A flat, mixed surface is a hard thing for a small binder to hold. The site here runs across two helices of a BON domain protein from Symmachiella. Greasy side chains (A31, L63, I67) lie among polar ones (N28, T32, Y59, Q62, Q70), with two acids, E27 and E66, close by. A binder has to cover the grease without stranding the polar groups, and put any charge of its own where the acids will welcome it.

The binder is a nanobody, a single antibody domain that reaches its target mostly through three loops, CDR1, CDR2 and CDR3, carried on a framework. Every structure and every outcome below is a computer prediction, and nothing has been measured. Residues are numbered straight along each chain as shown, not by an antibody scheme.

Target: MPGLVREDRKRNRLNSRDAEIEESVLENLRATSISFGESIACQCQDGRLVLTGTLPSYYHKQLAQEIAGQVEGVRVVINQIQVDFAKSSRPR

Starting nanobody: QVQLVESGGGLVQAGGSLRLSCAASGSISSFIMTGWYRQAPGKQRELVAAIFRDGRTFYADSVKGRFTLSRDNAKNTVYLQMNSLKPEDTAVYYCNVLAGGGYWGQGTQVTVSS

A model of the two together, with the target as the first chain:
């Protein structure tokens, strides 16, 4: 494995595991709705998953949280998604 | 790879009932989510009902109290009981699963006449 000094900012094992969780969450959200994939970002640190973005309803916000929480390795979901009812008229 | 087969669609008068079935080729108890979406002509595909691995359910506001989602793990089948059907429920209904990726059935038409 090539040694890069700048990788010292984050441990490779922790970054790899958190990145796998983030990828799995985003993959499952995209599979549920294209809007989730375009409107939601996530960041995971040591199993703490923060969801950000904007969705058209509280039901969409809750659904995103439930899907994310089912992904292996997620210990807690911190749901910071904003609800904007104007988005309810947008195409999927 | 998961294969899904929907059935139970058809034509029904307003106020009537239909039961949709979705048979899966894999163990549905292991899927992150199994659910039903619908798409009416010219409209976006929307989530109708979902059941998660842990058994919790989720329903769209437009169908709460009228639709019931259930799961039979022994038959690897998810059911959507649709009661008090309205013309606005007319759509193609798609079974969907999340199992490390998204899988979709080919859809079954539901038509509710007034």
């Amino acid at each position: 494995m090539p040694g890069l000094v700048r990788e010292d900012r984050k441990r490779n094992r922790l970054n790899s595991r958190d990145a796998e969780i983030e990828e799995s969450v985003l993959e499952n959200l995209r599979a549920t709705s294209i809007s989730f994939g375009e409107s939601i970002a996530c960041q995971c640190q040591d199993g703490r998953l923060v969801l950000t973005g904007t969705l058209p309803s509280y039901y969409h916000k809750q659904l995103a949280q439930e899907i994310a929480g089912q992904v292996e390795g997620v210990r807690v979901v911190i749901n910071q998604i904003q609800v904007d009812f104007a988005k309810s008229s947008r195409p999927r | 790879q998961v294969q899904l087969v929907e059935s139970g669609g058809g034509l029904v008068q307003a106020g009537g009932s239909l039961r949709l079935s979705c048979a899966a080729s894999g163990s549905i108890s292991s899927f992150i989510m199994t659910g039903w979406y619908r798409q009416a002509p010219g409209k976006q595909r929307e989530l109708v009902a979902a059941i998660f691995r842990d058994g919790r359910t989720f329903y769209a506001d437009s169908v709460k109290g009228r639709f019931t989602l259930s799961r039979d793990n022994a038959k690897n089948t998810v059911y959507l009981q649709m009661n008090s059907l309205k013309p606005e429920d007319t759509a193609v209904y798609y079974c969907n699963v999340l199992a490390g990726g998204g899988y979709w059935g080919q859809g079954t038409q539901v038509t509710v006449s007034s």

In the starting model, CDR1 and CDR2 lie mainly over the helix that carries L63, E66, I67 and Q70, while CDR3 reaches N28 on the other helix. Each trial makes one swap in the current lead, which at first is the starting design.

Trial 1 is I32L, in CDR1. I32 packs against the target's Q70. Leucine is just as greasy and the same size, but branches at a different point along the chain. The I32L variant is predicted to engage the target less strongly than the current lead does, so I32 stays. The model gives L32 no reliable position, so its contacts can't be read. The likeliest reason is shape, since little else differs between the two side chains.

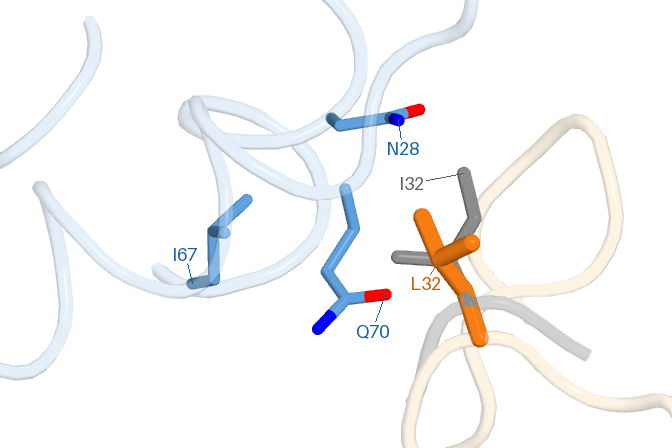
Close-up of I32L, with the old side chain in gray, the new one in orange and target residues N28, I67 and Q70 in blue. Dashes in these pictures mark polar contacts in a single prediction; some don't hold up in repeat predictions, and the text doesn't count them.

Trial 2 moves to CDR3 with L98M. L98 packs against the target's N28. Methionine is also greasy, but longer and more flexible. Carrying L98M, the complex is predicted to be less stable than the current lead, and L98 is kept. M98 isn't placed with confidence, so the contacts offer no explanation. One possibility is that the floppier chain pays more to be held still.

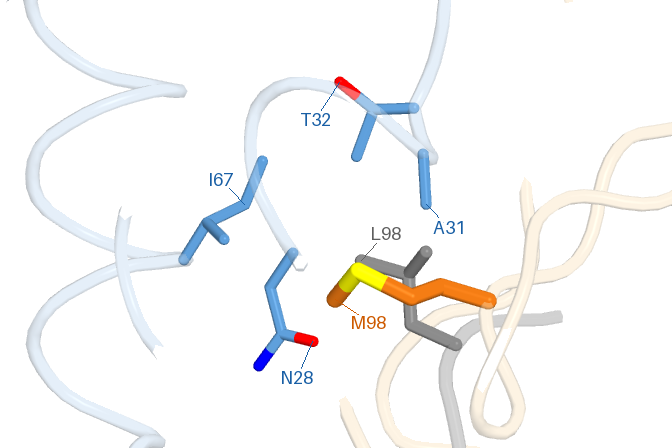
Close-up of L98M, with target residues N28, A31, T32 and I67.

Trial 3 is R56Y, in CDR2. R56 lies along the target's E66 and forms a salt bridge with it. Tyrosine brings an aromatic ring and a hydroxyl, but no positive charge. For the R56Y variant, predicted affinity falls relative to the current lead, which keeps its arginine. Y56 has no dependable position in the model. The loss of a positive charge opposite an acid is a plausible cause.

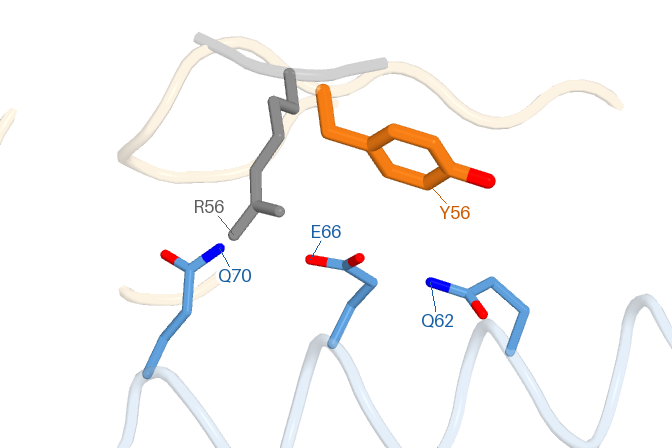
Close-up of R56Y, with target residues Q62, E66 and Q70.

Trial 4 returns to position 98 in CDR3 with L98F. The leucine still packs on the target's N28, and phenylalanine would put a larger, flat ring in its place. Here's the takeaway for L98F: binding is predicted to deteriorate, and the leucine remains. The model doesn't settle on a placement for F98. The ring may simply be too bulky for the space that leucine fills.

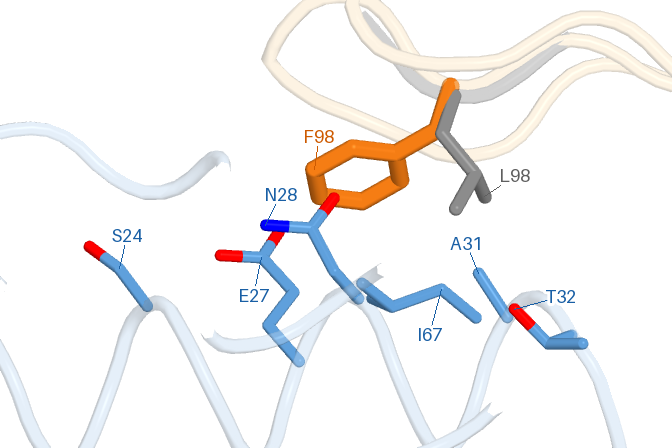
Close-up of L98F, laid onto the earlier design's pose, with target residues S24, E27, N28, A31, T32 and I67.

Trial 5 is D54E, in CDR2. D54 hydrogen-bonds to the target's Q70. Glutamate has the same acid group and the same charge, on a chain one carbon longer. The D54E variant is predicted to engage the target less strongly than the current lead does, so the aspartate holds its place. E54 can't be located with confidence. As the charge is unchanged, the extra length is the natural suspect.

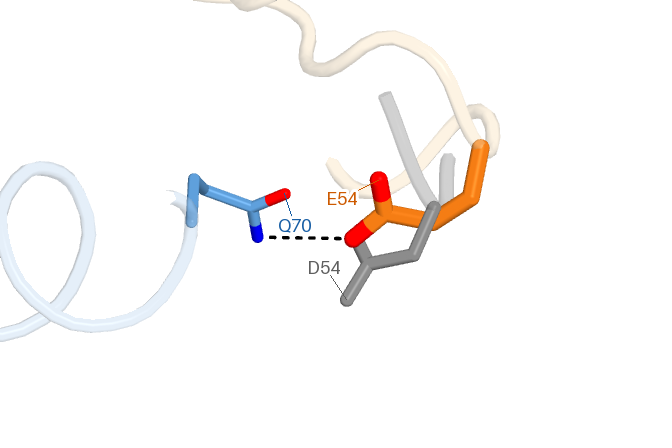
Close-up of D54E, with target residue Q70.

Trial 6 is G101D, in CDR3. With no side chain, G101 only grazes the target's E27, N28 and A31. Aspartate would add a short, negatively charged group. Carrying G101D, the complex is predicted to be less stable than the current lead, and the glycine stays. The model gives no trustworthy position for D101. Repulsion is a reasonable guess, because E27 is also negative.

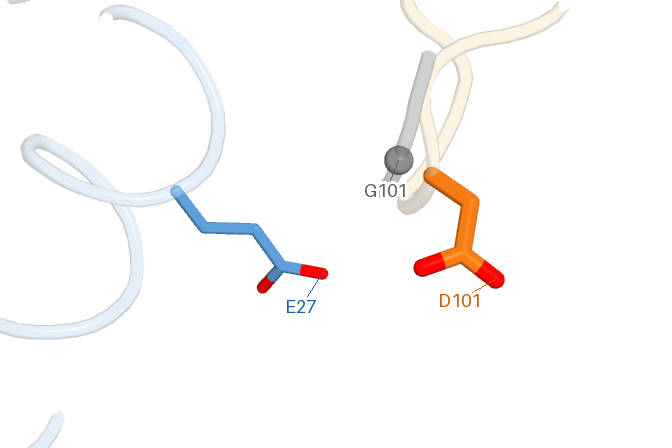
Close-up of G101D, laid onto the earlier design's pose, with target residue E27.

Trial 7 is R53W, in CDR2. R53 makes only slight contact with the target's Q70. Tryptophan trades its charge for the largest aromatic side chain there is. For the R53W variant, predicted affinity falls relative to the current lead, and R53 is retained. W53 is left without a clear placement. A big, mostly greasy ring may be a poor match for a polar neighbor like Q70.

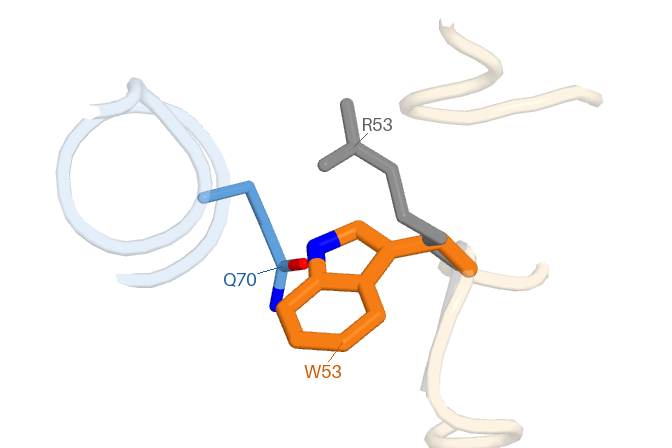
Close-up of R53W, laid onto the earlier design's pose, with target residue Q70.

Trial 8 is G100D, in CDR3, next door to the glycine of trial 6. G100 lightly touches the target's E27. The swap adds a side chain and a negative charge together. Here's the takeaway for G100D: binding is predicted to deteriorate, so G100 is left alone. Again the new residue has no reliable position. A side chain of any kind may be hard to fit where the lead has none.

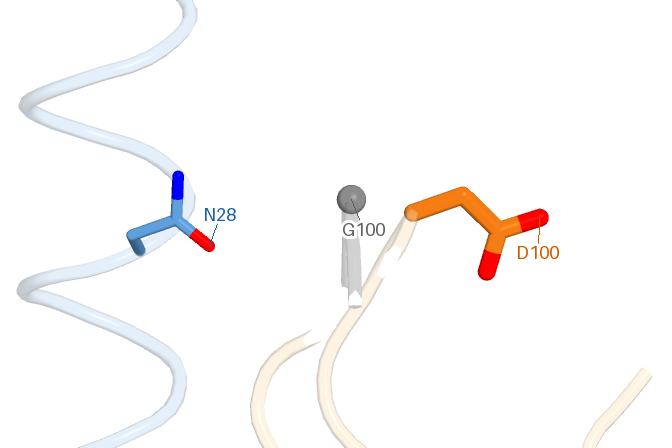
Close-up of G100D, laid onto the earlier design's pose, with target residue N28.

Trial 9 is F58L, in CDR2. F58 packs against the target's Y59, Q62 and L63. Leucine keeps the greasy character but gives up the ring and some of the bulk. The F58L variant is predicted to engage the target far more strongly than the current lead did, and it becomes the new lead. L58 packs on Q62 and L63, without the contact to Y59, and F52 elsewhere in CDR2 loses its packing on I67. The listed contacts shrink, then, and don't account for the gain. A more compact greasy side chain may fit this spot better.

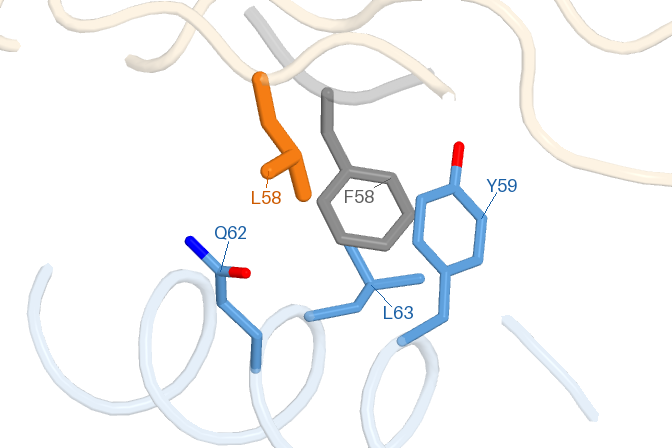
Close-up of F58L, with target residues Y59, Q62 and L63.

Trial 10 is G101K, in CDR3, made on the lead that now carries L58. G101 brushes the target's A31. Lysine adds a long, positively charged chain. Carrying G101K, the complex is predicted to be about as stable as the current lead, so the swap isn't taken up. K101 touches A31 as lightly as the glycine did. The long chain probably finds no firm partner, and its charge at least doesn't clash with the acid E27.

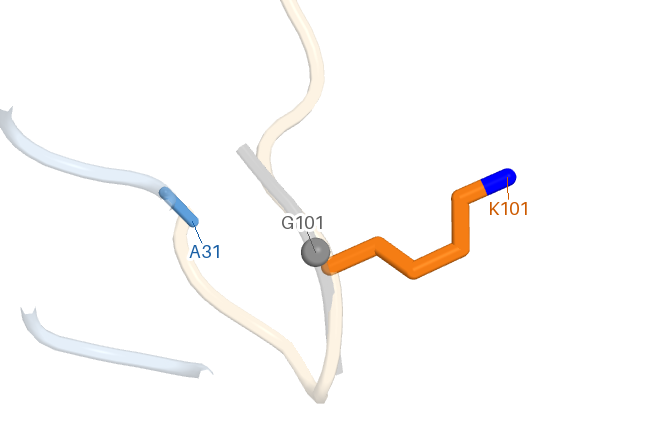
Close-up of G101K, with target residue A31.

Trial 11 is D54H, in CDR2. D54 hydrogen-bonds to the target's Q70. Histidine can also form hydrogen bonds, but it is a ring and lacks the negative charge. For the D54H variant, predicted affinity falls far below that of the current lead, and the aspartate stays. H54 only skims Q70, with no hydrogen bond. R56 gains packing on E66, but M33 lets go of I67, F52 no longer packs on Q70, and R53 loses its hydrogen bond to Q70's backbone. The larger ring probably can't take over the aspartate's role at Q70.

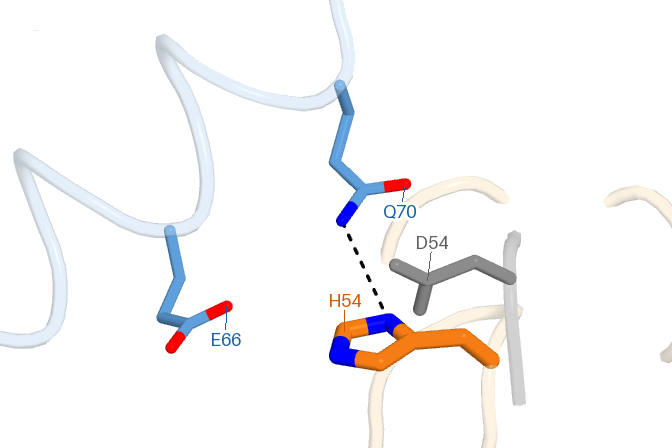
Close-up of D54H, with target residues E66 and Q70.

Trial 12 is A99N, in CDR3. A99 has no lasting contact with the target. Asparagine is somewhat larger and brings a polar amide. Here's the takeaway for A99N: binding is predicted to improve, and N99 joins L58 in the new lead. N99 itself barely reaches the target's N28, but its neighbor G100 now forms a hydrogen bond to N28 through its own backbone. The benefit may therefore be indirect, with the swap helping the loop to sit well.

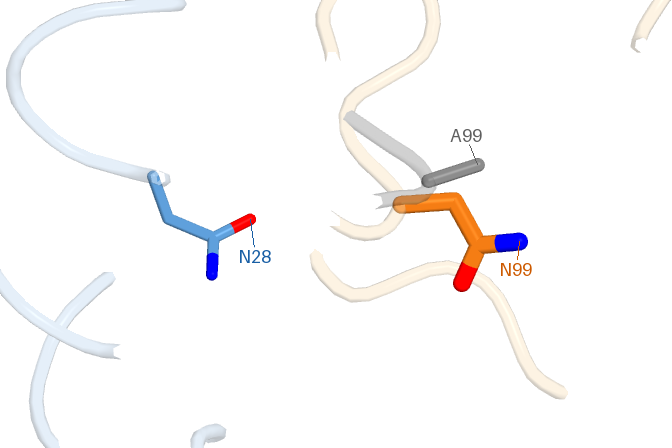
Close-up of A99N, with target residue N28.

Trial 13 is L58V, in CDR2. In the current lead, L58 packs on the target's Y59, Q62 and L63. Valine is greasy too, but shorter. The L58V variant is predicted to engage the target less strongly than the current lead does, so L58 remains. V58 keeps no steady contact with the target. It is probably too short to cover the patch that leucine reaches.

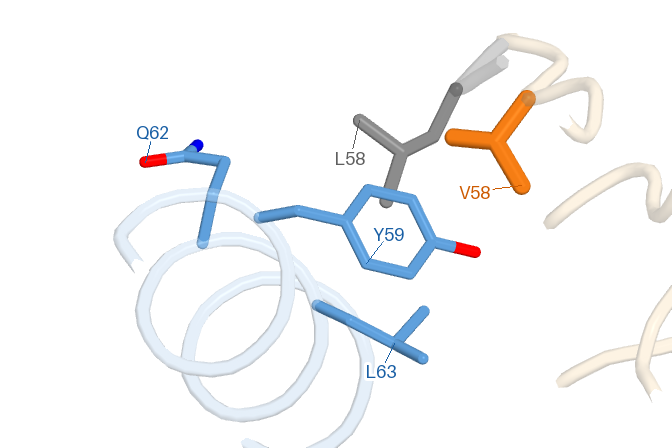
Close-up of L58V, with target residues Y59, Q62 and L63.

Trial 14 tests L58W at the same position. The leucine packs on the target's Y59, Q62 and L63, and tryptophan would offer a much broader aromatic surface. Carrying L58W, the complex is predicted to be far less stable than the current lead, which goes on with leucine. W58 packs on L63 alone. Nearby, I32 loses its packing on I67, and L47 in the framework loses its packing on Y59. The likely problem is bulk, with the big ring pushing its neighbors out of place.

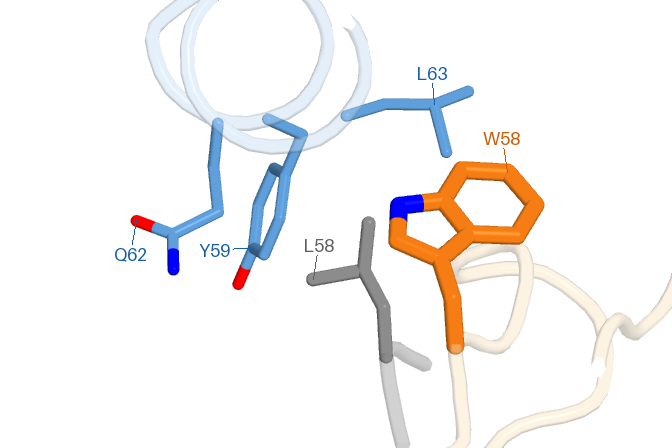
Close-up of L58W, with target residues Y59, Q62 and L63.

Trial 15 is M33I, in CDR1. M33 packs on the target's I67. Isoleucine is also greasy, but shorter, branched and stiffer. For the M33I variant, predicted affinity falls far below that of the current lead, and the methionine is kept. I33 has no confident position, so there are no contacts to compare. Methionine's length and flexibility may be what suits it to I67.

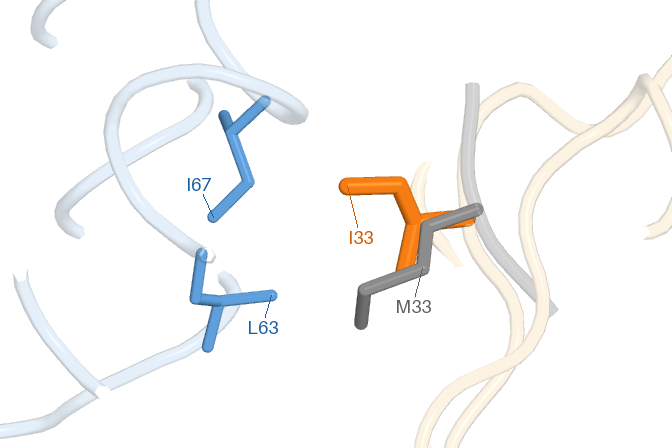
Close-up of M33I, with target residues L63 and I67.

Trial 16 is G100L, in CDR3. In the current lead, the backbone of G100 hydrogen-bonds to the target's N28. Leucine adds a sizable greasy side chain to that residue. Here's the takeaway for G100L: binding is predicted to deteriorate badly, and G100 stays. L100 has no steady contact with the target, and the hydrogen bond to N28 is gone. The added bulk probably keeps the loop from coming as close.

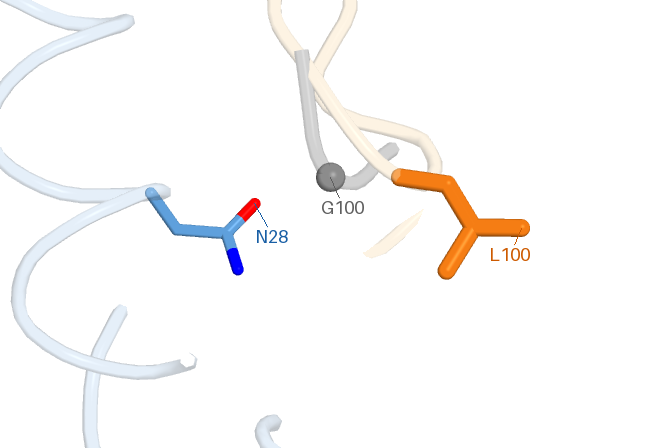
Close-up of G100L, with target residue N28.

Trial 17 is L58E, in CDR2. L58 packs on the target's Y59, Q62 and L63. Glutamate is of similar length, but it carries a negative charge. The L58E variant is predicted to engage the target far less strongly than the current lead does, so the leucine stands. E58 isn't placed reliably. A charged group is costly to bury against a greasy residue like L63, which probably explains much of the loss.

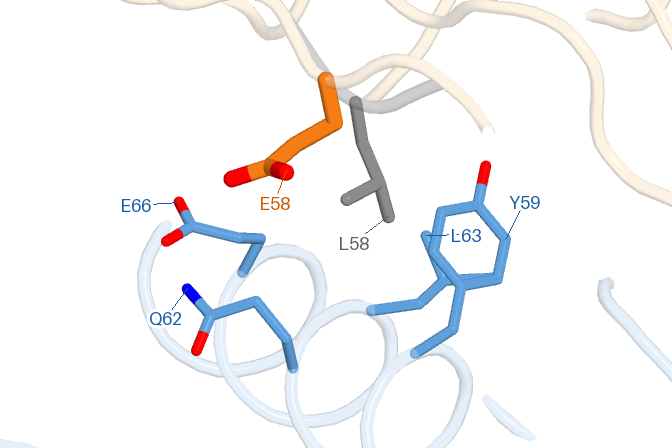
Close-up of L58E, with target residues Y59, Q62, L63 and E66.

Trial 18 is L58N, which sets a polar but uncharged side chain in place of the leucine that packs on the target's Y59, Q62 and L63. Carrying L58N, the complex is predicted to be less stable than the current lead, and L58 holds on. N58 only grazes Y59. D54 also moves away from the target's E66, a like charge, but that relief doesn't rescue the design. Asparagine is probably too polar to replace leucine's greasy packing.

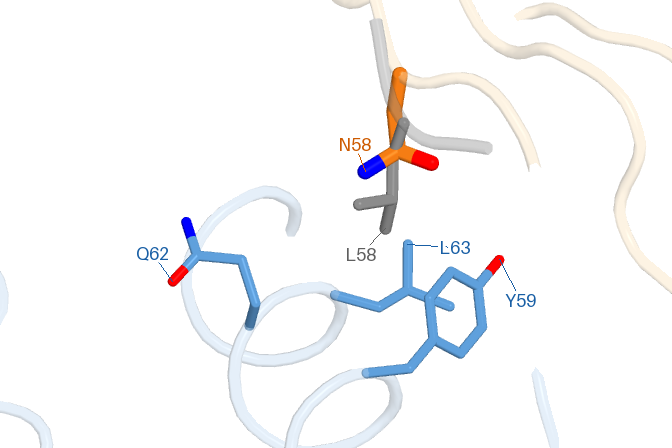
Close-up of L58N, with target residues Y59, Q62 and L63.

Trial 19 is T34V, in CDR1. T34 has no steady contact with the target. Valine is almost the same size and shape, with a greasy methyl group where threonine has a hydroxyl. For the T34V variant, predicted affinity rises above that of the current lead, so V34 is carried forward. V34 doesn't touch the target either. Around it, I32 gains packing on N28 and A60 gains packing on Y59, while L47 loses its packing on Y59, D54 loses a backbone hydrogen bond to Q70, and L98 loses its packing on A31. These mixed changes don't explain the gain. Valine may simply suit the nanobody's own interior better.

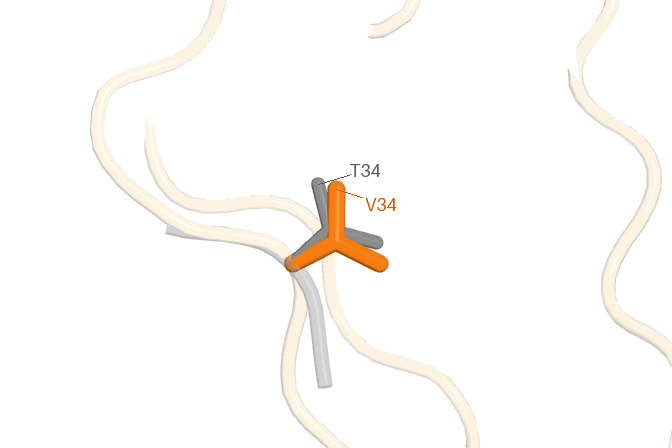
Close-up of T34V, with no target residue near enough to be drawn.

The best design overall is therefore the starting nanobody with three swaps, F58L, A99N and T34V. It is predicted to bind far better than the start, and its modelled interface is a confident one.

Final design: QVQLVESGGGLVQAGGSLRLSCAASGSISSFIMVGWYRQAPGKQRELVAAIFRDGRTLYADSVKGRFTLSRDNAKNTVYLQMNSLKPEDTAVYYCNVLNGGGYWGQGTQVTVSS

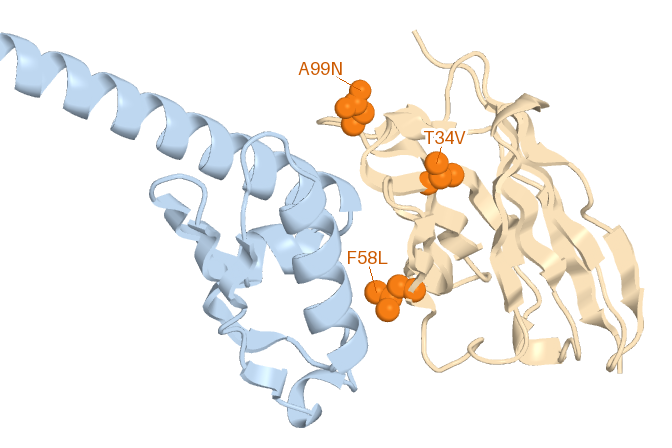
The whole final complex, with the target in pale blue, the binder in pale orange and the side chains that differ from the start as orange spheres.

What does this target want from a binder? The predictions favor a greasy center with well-placed polar contacts around it. Position 58 is the clearest case. It wants leucine, packed on the target's Q62 and L63. Phenylalanine and tryptophan are larger and do worse, valine is shorter and does worse, and glutamate and asparagine give up the grease and do worse too.

Other greasy positions look just as particular. I32, M33 and L98 all pack on I67 in the final model, and I32 and L98 also cover N28. Every replacement tried at these three positions was greasy as well, and every one lowered predicted binding. Being greasy isn't enough, and shape seems to count.

Among the polar positions, 54 favors a short acid that can hydrogen-bond to Q70, since both glutamate and histidine fare worse. Position 56 favors an arginine facing E66, though only tyrosine was tried against it. At 53, arginine hydrogen-bonds to the backbone of Q70 in the final model, and tryptophan is a poor substitute.

In CDR3, position 100 is best left as glycine, whose backbone can then bond to N28. Position 101 tolerates lysine without gaining from it, but not aspartate, so new negative charge near E27 is best avoided. Finally, N99 and V34 help while touching the target little or not at all. Residues just behind the contact surface are worth testing too, even when the model can't say exactly why they help.